Target, an HPr domain-containing protein from a Nitrospinota bacterium: MRKEYKKRVTLINKWGLHAKTAFAFAKEAMKYESVITVEKDGKSADGKRMDDLLMLCAEYSDTLVITATGEDGEKALSGLAMVVSSGFGEE

Starting binder: MRLSIEEALRLFVRDAEKHPGAVSKDEWIDIFREFLENRGEISQEEISRLVSRFRKRLDEIFASF

Modelled complex:
Amino acid sequence: MRKEYKKRVTLINKWGLHAKTAFAFAKEAMKYESVITVEKDGKSADGKRMDDLLMLCAEYSDTLVITATGEDGEKALSGLAMVVSSGFGEE
Amino acid sequence: MRLSIEEALRLFVRDAEKHPGAVSKDEWIDIFREFLENRGEISQEEISRLVSRFRKRLDEIFASF
Repeated sequence: MRKEYKKRVTLINKWGLHAKTAFAFAKEAMKYESVITVEKDGKSADGKRMDDLLMLCAEYSDTLVITATGEDGEKALSGLAMVVSSGFGEE
Repeated sequence: MRLSIEEALRLFVRDAEKHPGAVSKDEWIDIFREFLENRGEISQEEISRLVSRFRKRLDEIFASF
């Protein structure tokens, strides 16, 4: 029913989590039924809400903790971690 | 948490100011429009006005780039 998966990722793209990449993250997160939470430096954001993500002000080299809670949480975390680890296709 | 429309506009402008080369002006506009449409409470007329305001700021940002 409720399984929690957690993974720490680092932003490697030059622009970090800005409007386009936050949008891309949210769109990826919305593919999954799990609740997605993203944390940076004690702040948390709903991973399916672009405006929440932008409030984190996450930049190059910042570390995020992604928590996915739900039956598809492992797939969600894997997909989101891959998107972040690839730098959202940006430099 | 949920930003007001004016706060969201300021956030998009600030984001574009910090990352002018991240995407094209058209991509910035498309993302902002989709954001406004997803809010579901904004008339098409108001969306058009907000997008126009954002585009003006983008023109200024890209001109200084």

Nothing here has been tested in the lab: all structures and effects on binding are model predictions.

## Design 1

Changing the binder's R10→Q, F12→M and F62→Y probably improves binding. The starting binder has no reliable placement on the target, whereas this one settles with M12, in helix 1, against target M50. Q10 and Y62 make no lasting contact. A flexible, nonpolar methionine plausibly suits that patch, though its contribution is not isolated. This becomes the working design.

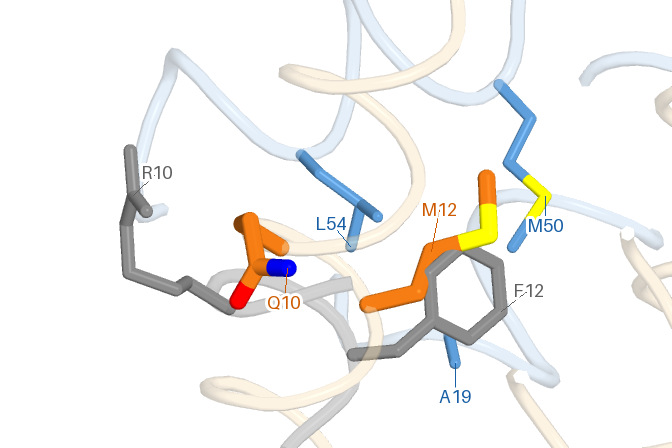
F12→M and R10→Q with target A19, M50 and L54; in close-ups, old side chains are gray, new ones orange and target residues blue. Only one of the repeated predictions is pictured each time, with dashes for its possible hydrogen bonds; the text counts only contacts that most of the models share.

## Design 2

Modeled here are H19→N, F35→H and E37→I, and they appear to impair binding severely. No dependable pose remains. The binder's loop residue H19 had rested against target W15 and H18, and F35, in helix 2, against target M50 and D51; E37 had no steady partner. A polar histidine may be a poor substitute for phenylalanine beside a methionine. The changes are dropped.

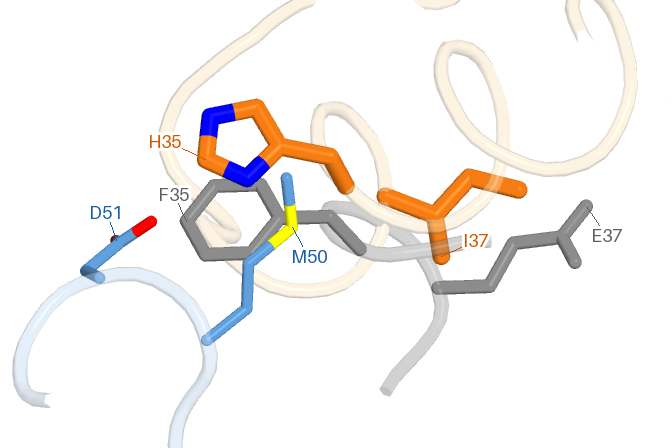
F35→H and E37→I, shown with target M50 and D51.

## Design 3

With L3→P, A8→T and F65→Q, the complex is predicted to form less readily. Proline keeps the binder's N-terminal loop against target D51 and M55, and Q65, like F65, stays out of the interface. In helix 1, T8 presses on target D51, which alanine only grazed. Binder L11 loses D51, and binder D15 trades its hydrogen bond to the target's A19 backbone for one to target H18. Threonine may be displacing its helix neighbors. Nothing is kept.

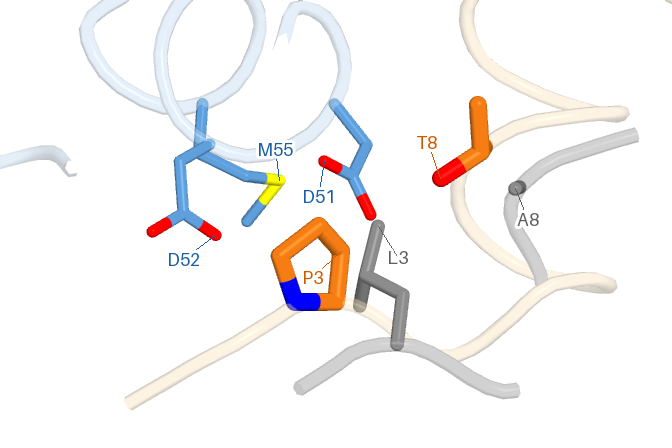
L3→P and A8→T beside target D51, D52 and M55.

## Design 4

R2→K, A8→I and E34→L probably weaken binding greatly. The binder can no longer be placed with confidence. E34, in helix 2, had lain against target F23 and formed a salt bridge with target K27, which leucine cannot do. Isoleucine also adds bulk near target D51, while lysine preserves the positive charge that binder R2 held near target R49. The working design stands.

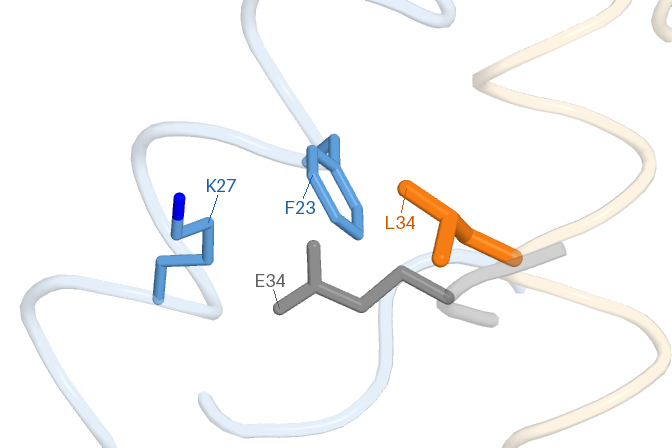
E34→L with target F23 and K27.

## Design 5

This model carries A22→N and I31→L, which appear to be very damaging to binding. No convincing pose emerges. The binder's A22, in a loop, had touched target W15, and I31, in helix 2, had nestled among target K20, F23 and M50. Leucine is as hydrophobic as isoleucine but branches differently, so shape may matter there; a polar asparagine beside the tryptophan could equally be responsible. Both are discarded.

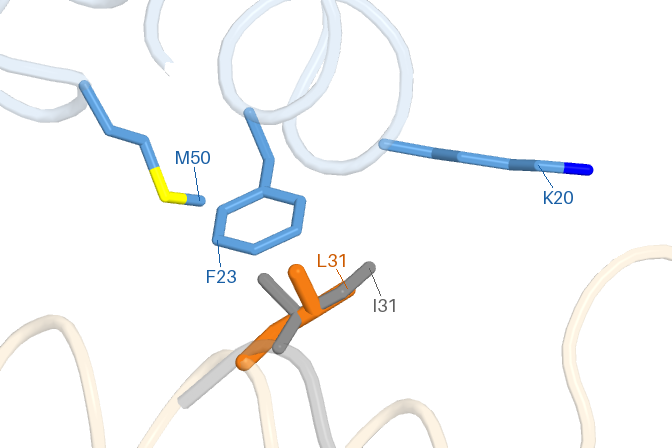
I31→L among target K20, F23 and M50.

## Design 6

After R2→W, D15→Y and F35→W, the complex is expected to form far less readily. Each change puts a large aromatic ring at a contact position, and the pose becomes uncertain. Binder D15, in helix 1, had fitted against target H18 and A19 and hydrogen-bonded to the A19 backbone, a geometry tyrosine is unlikely to reproduce. Tryptophan may also overfill F35's place by target M50. None carries forward.

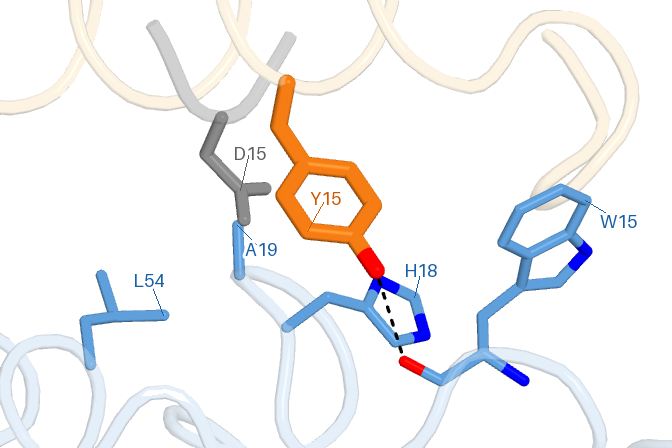
D15→Y with target W15, H18, A19 and L54.

## Design 7

H19→E, A22→F and E27→D probably impair binding heavily. There is no trustworthy pose to inspect. The first two changes add charge and bulk to the binder loop that covered target W15 and H18. The third shortens the helix 2 acid that paired with target K20. Their effects cannot be separated, and all are set aside.

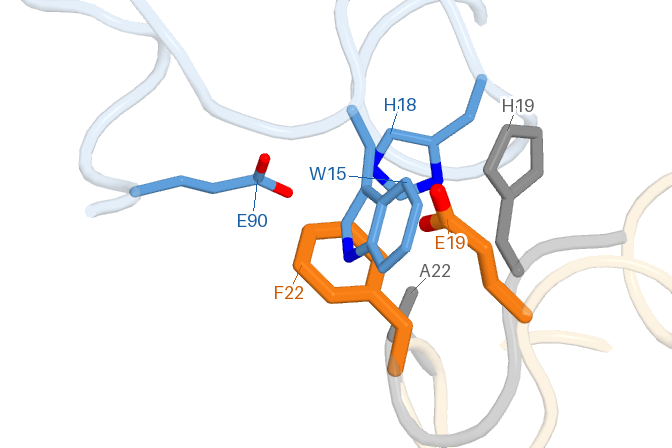
H19→E and A22→F overlaid on the earlier design's pose, with target W15, H18 and E90.

## Design 8

The changes modeled are L3→K, E27→D and W28→L, and they appear to leave binding about the same. Binder D27 still forms the salt bridge with target K20, which points toward the loop changes as the trouble in design 7. K3 gives up target D51 and M55, and L28, in helix 2, only brushes target A19, where tryptophan sat firmly. Binder L11 loses target L54, and binder R39 its salt bridge to target D51. The contacts do not explain why these losses cost so little. The working design is unchanged.

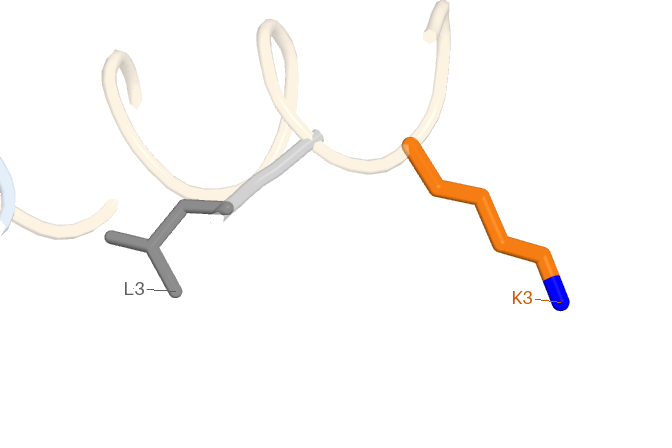
L3→K with the old binder overlaid on the new pose; no target residue is near enough to draw.

## Design 9

With R2→H and L3→P, the complex is predicted to form much more readily. Binder R2 had held a positive charge close to target R49. Histidine, mostly neutral, stays against R49 and also reaches target D52, making a hydrogen bond. P3 retains target D51 and M55 and may stiffen the loop. Elsewhere, some contacts shift: binder W28 gains target M50, for example, as F35 loses it.

Relief of charge repulsion is a likely reason, since proline also appeared in the weaker design 3, but neither change is tested alone. Both enter the working design.

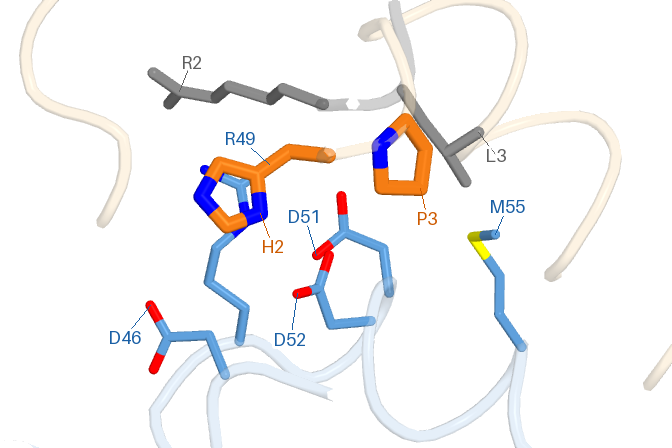
L3→P and R2→H with target D46, R49, D51, D52 and M55.

## Design 10

W28→L, N38→E and Q44→E probably strengthen binding. In the binder's helix 2, E38 keeps asparagine's contact with target M30 and adds a salt bridge to target K27, which plausibly helps. L28 loses target M50 and scarcely reaches A19, while binder M12, A22 and I31 gain contact with target A19, W15 and K20, respectively. E44, in helix 3, has no steady partner. This is the new working design.

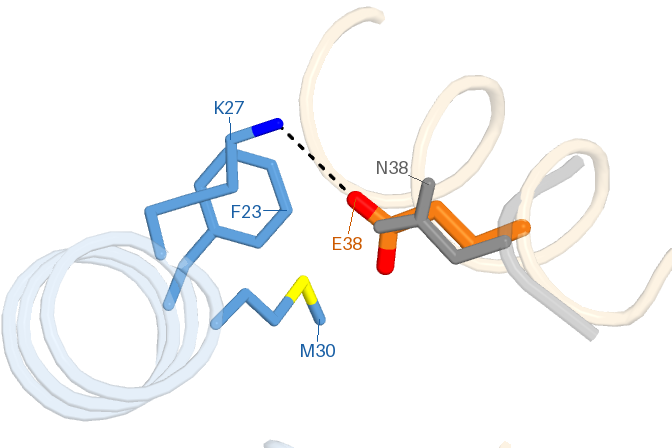
N38→E with target F23, K27 and M30.

## Design 11

Modeled together, A22→V, F35→L and R39→K appear to weaken binding sharply. Locally, little seems amiss: binder V22 still meets target W15, L35 meets target M50 and D51, and K39, in helix 2, replaces arginine's closeness to target R49 with a salt bridge to D51. However, binder H2 loses its hydrogen bond to target D52, M12 leaves target M50, and E38 loses its salt bridge to target K27. The altered shapes may shift the whole fit. The changes are not retained.

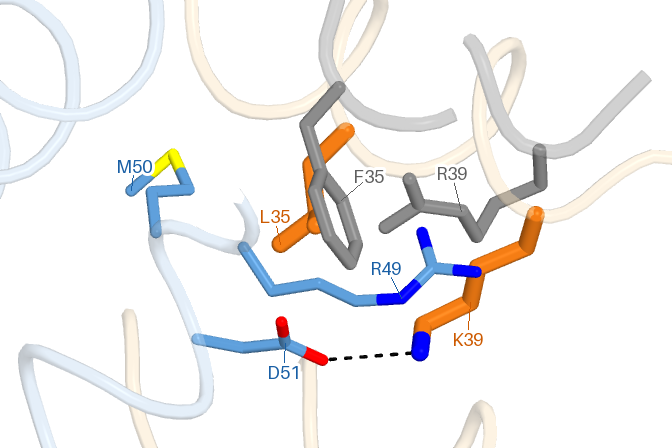
F35→L and R39→K with target R49, M50 and D51.

## Design 12

After A8→T and H19→F, the complex is expected to form less readily. Binder F19 lies against target W15 and H18 as histidine did, but lacks its polar nitrogens. As in design 3, T8 leans on target D51 while binder L11 loses it, here gaining target L54. Binder D15 loses its packing against target A19, and E38 leaves target M30. The working design stays.

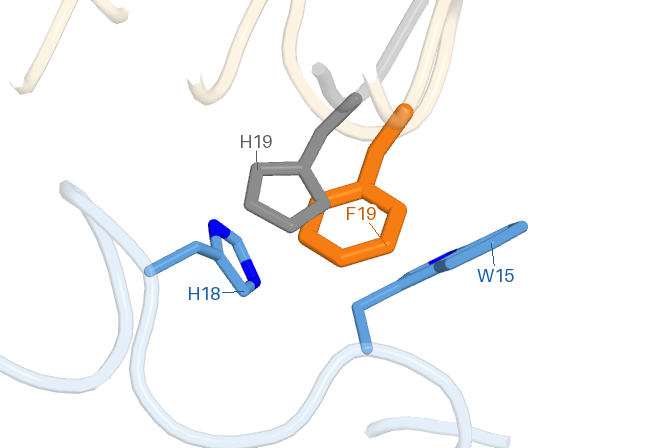
H19→F beside target W15 and H18.

## Design 13

D15→Y and I31→L probably reduce binding drastically. They disturb the binder's hydrogen bond to the target A19 backbone and its fit among target K20, F23 and M50, and no reliable pose survives. Each change has appeared before with the same result, making both suspect without isolating either. Neither is adopted.

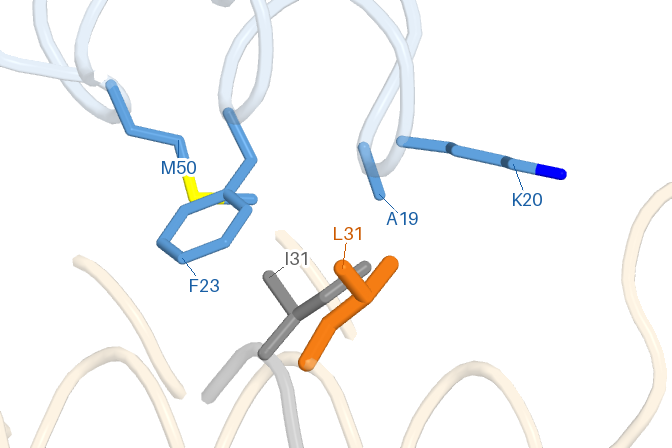
I31→L with target A19, K20, F23 and M50.

## Design 14

This model has P3→L and D15→S, which appear to impair binding markedly. Binder L3 touches target D51 and M55 just as proline did. S15 keeps the hydrogen bond to the target A19 backbone but no longer sits snugly against H18 and A19. Binder H2 gains a hydrogen bond to target R49, L11 gains target L54, and E38 loses target M30. A smaller side chain at 15, a looser loop, or both may explain the decline. Both changes are dropped.

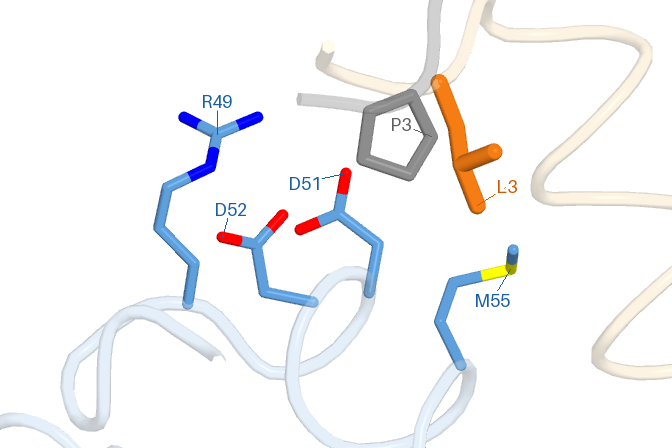
P3→L with target R49, D51, D52 and M55.

## Design 15

With A8→T, H19→F and D30→A, the complex is predicted to form less readily. This is design 12 plus a change at binder position 30, in helix 2, where neither residue holds the target. The same contact shifts recur, along with a hydrogen bond from binder H2 to target R49. Removing the acid offers no rescue, and the working design stands.

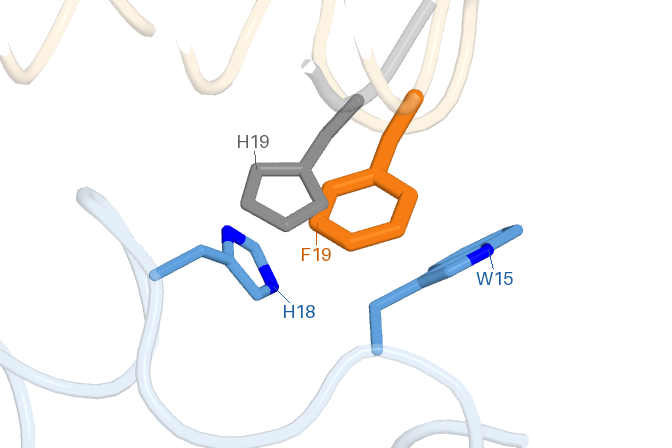
H19→F with target W15 and H18.

## Design 16

S4→T, H19→F and K25→Q probably impair binding. Binder positions 4, in the N-terminal loop, and 25, in helix 2, make no steady contact before or after. F19 again touches target W15 and H18. It is common to this result and designs 12 and 15, suggesting that histidine is preferred, though the contacts do not show why. These changes are not kept.

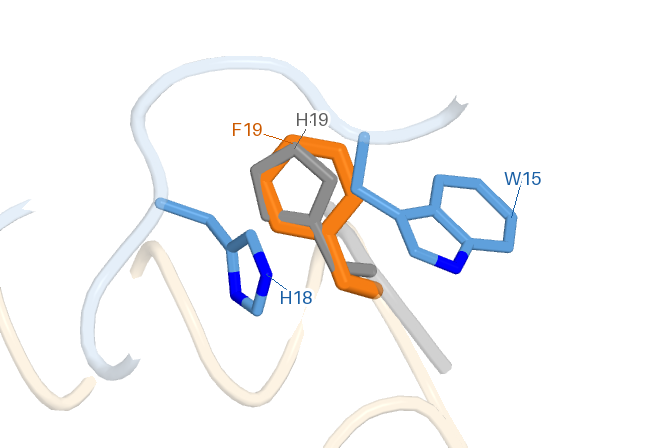
H19→F next to target W15 and H18.

## The overall result

Design 10 is the best, with a confidently modeled interface and much stronger predicted binding than the start. It carries R2→H, L3→P, R10→Q, F12→M, W28→L, N38→E, Q44→E and F62→Y.

Final binder: MHPSIEEALQLMVRDAEKHPGAVSKDELIDIFREFLEERGEISEEEISRLVSRFRKRLDEIYASF

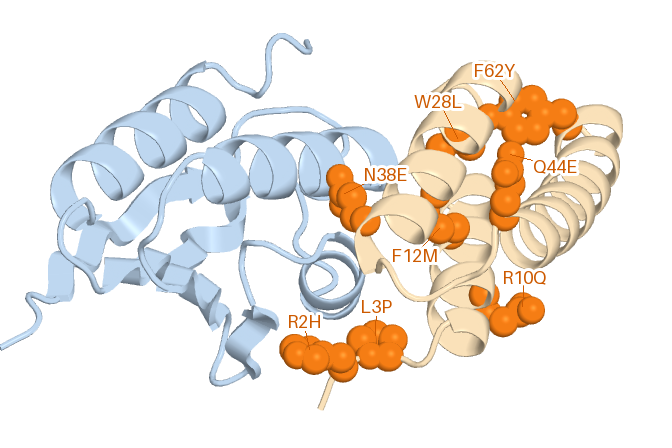
The final complex, with the target pale blue, the binder pale orange and side chains that differ from the start as orange spheres.

## What the target wants

The predictions favor a closely fitted nonpolar center, with binder M12, I31 and F35 around target M50, I31 also meeting target K20 and F23, and binder P3 and L11 against target D51 and M55. They favor acids facing the target's lysines: binder E27 for K20, where aspartate also makes the salt bridge, and E34 and E38 for K27.

At the edges, the preferred binder residues are histidine at 2, by target R49 and D52; aspartate at 15, fitting against target H18 and A19 and bonding to the backbone; and histidine at 19 with a small alanine at 22, against target W15.

Most changes were made in groups, so the cautions are inferences. The predictions argue against positive charge at binder position 2, bulk at 8, 15 or 22, loss of the acid at 34, and even conservative substitutions at 19, 31 and 35.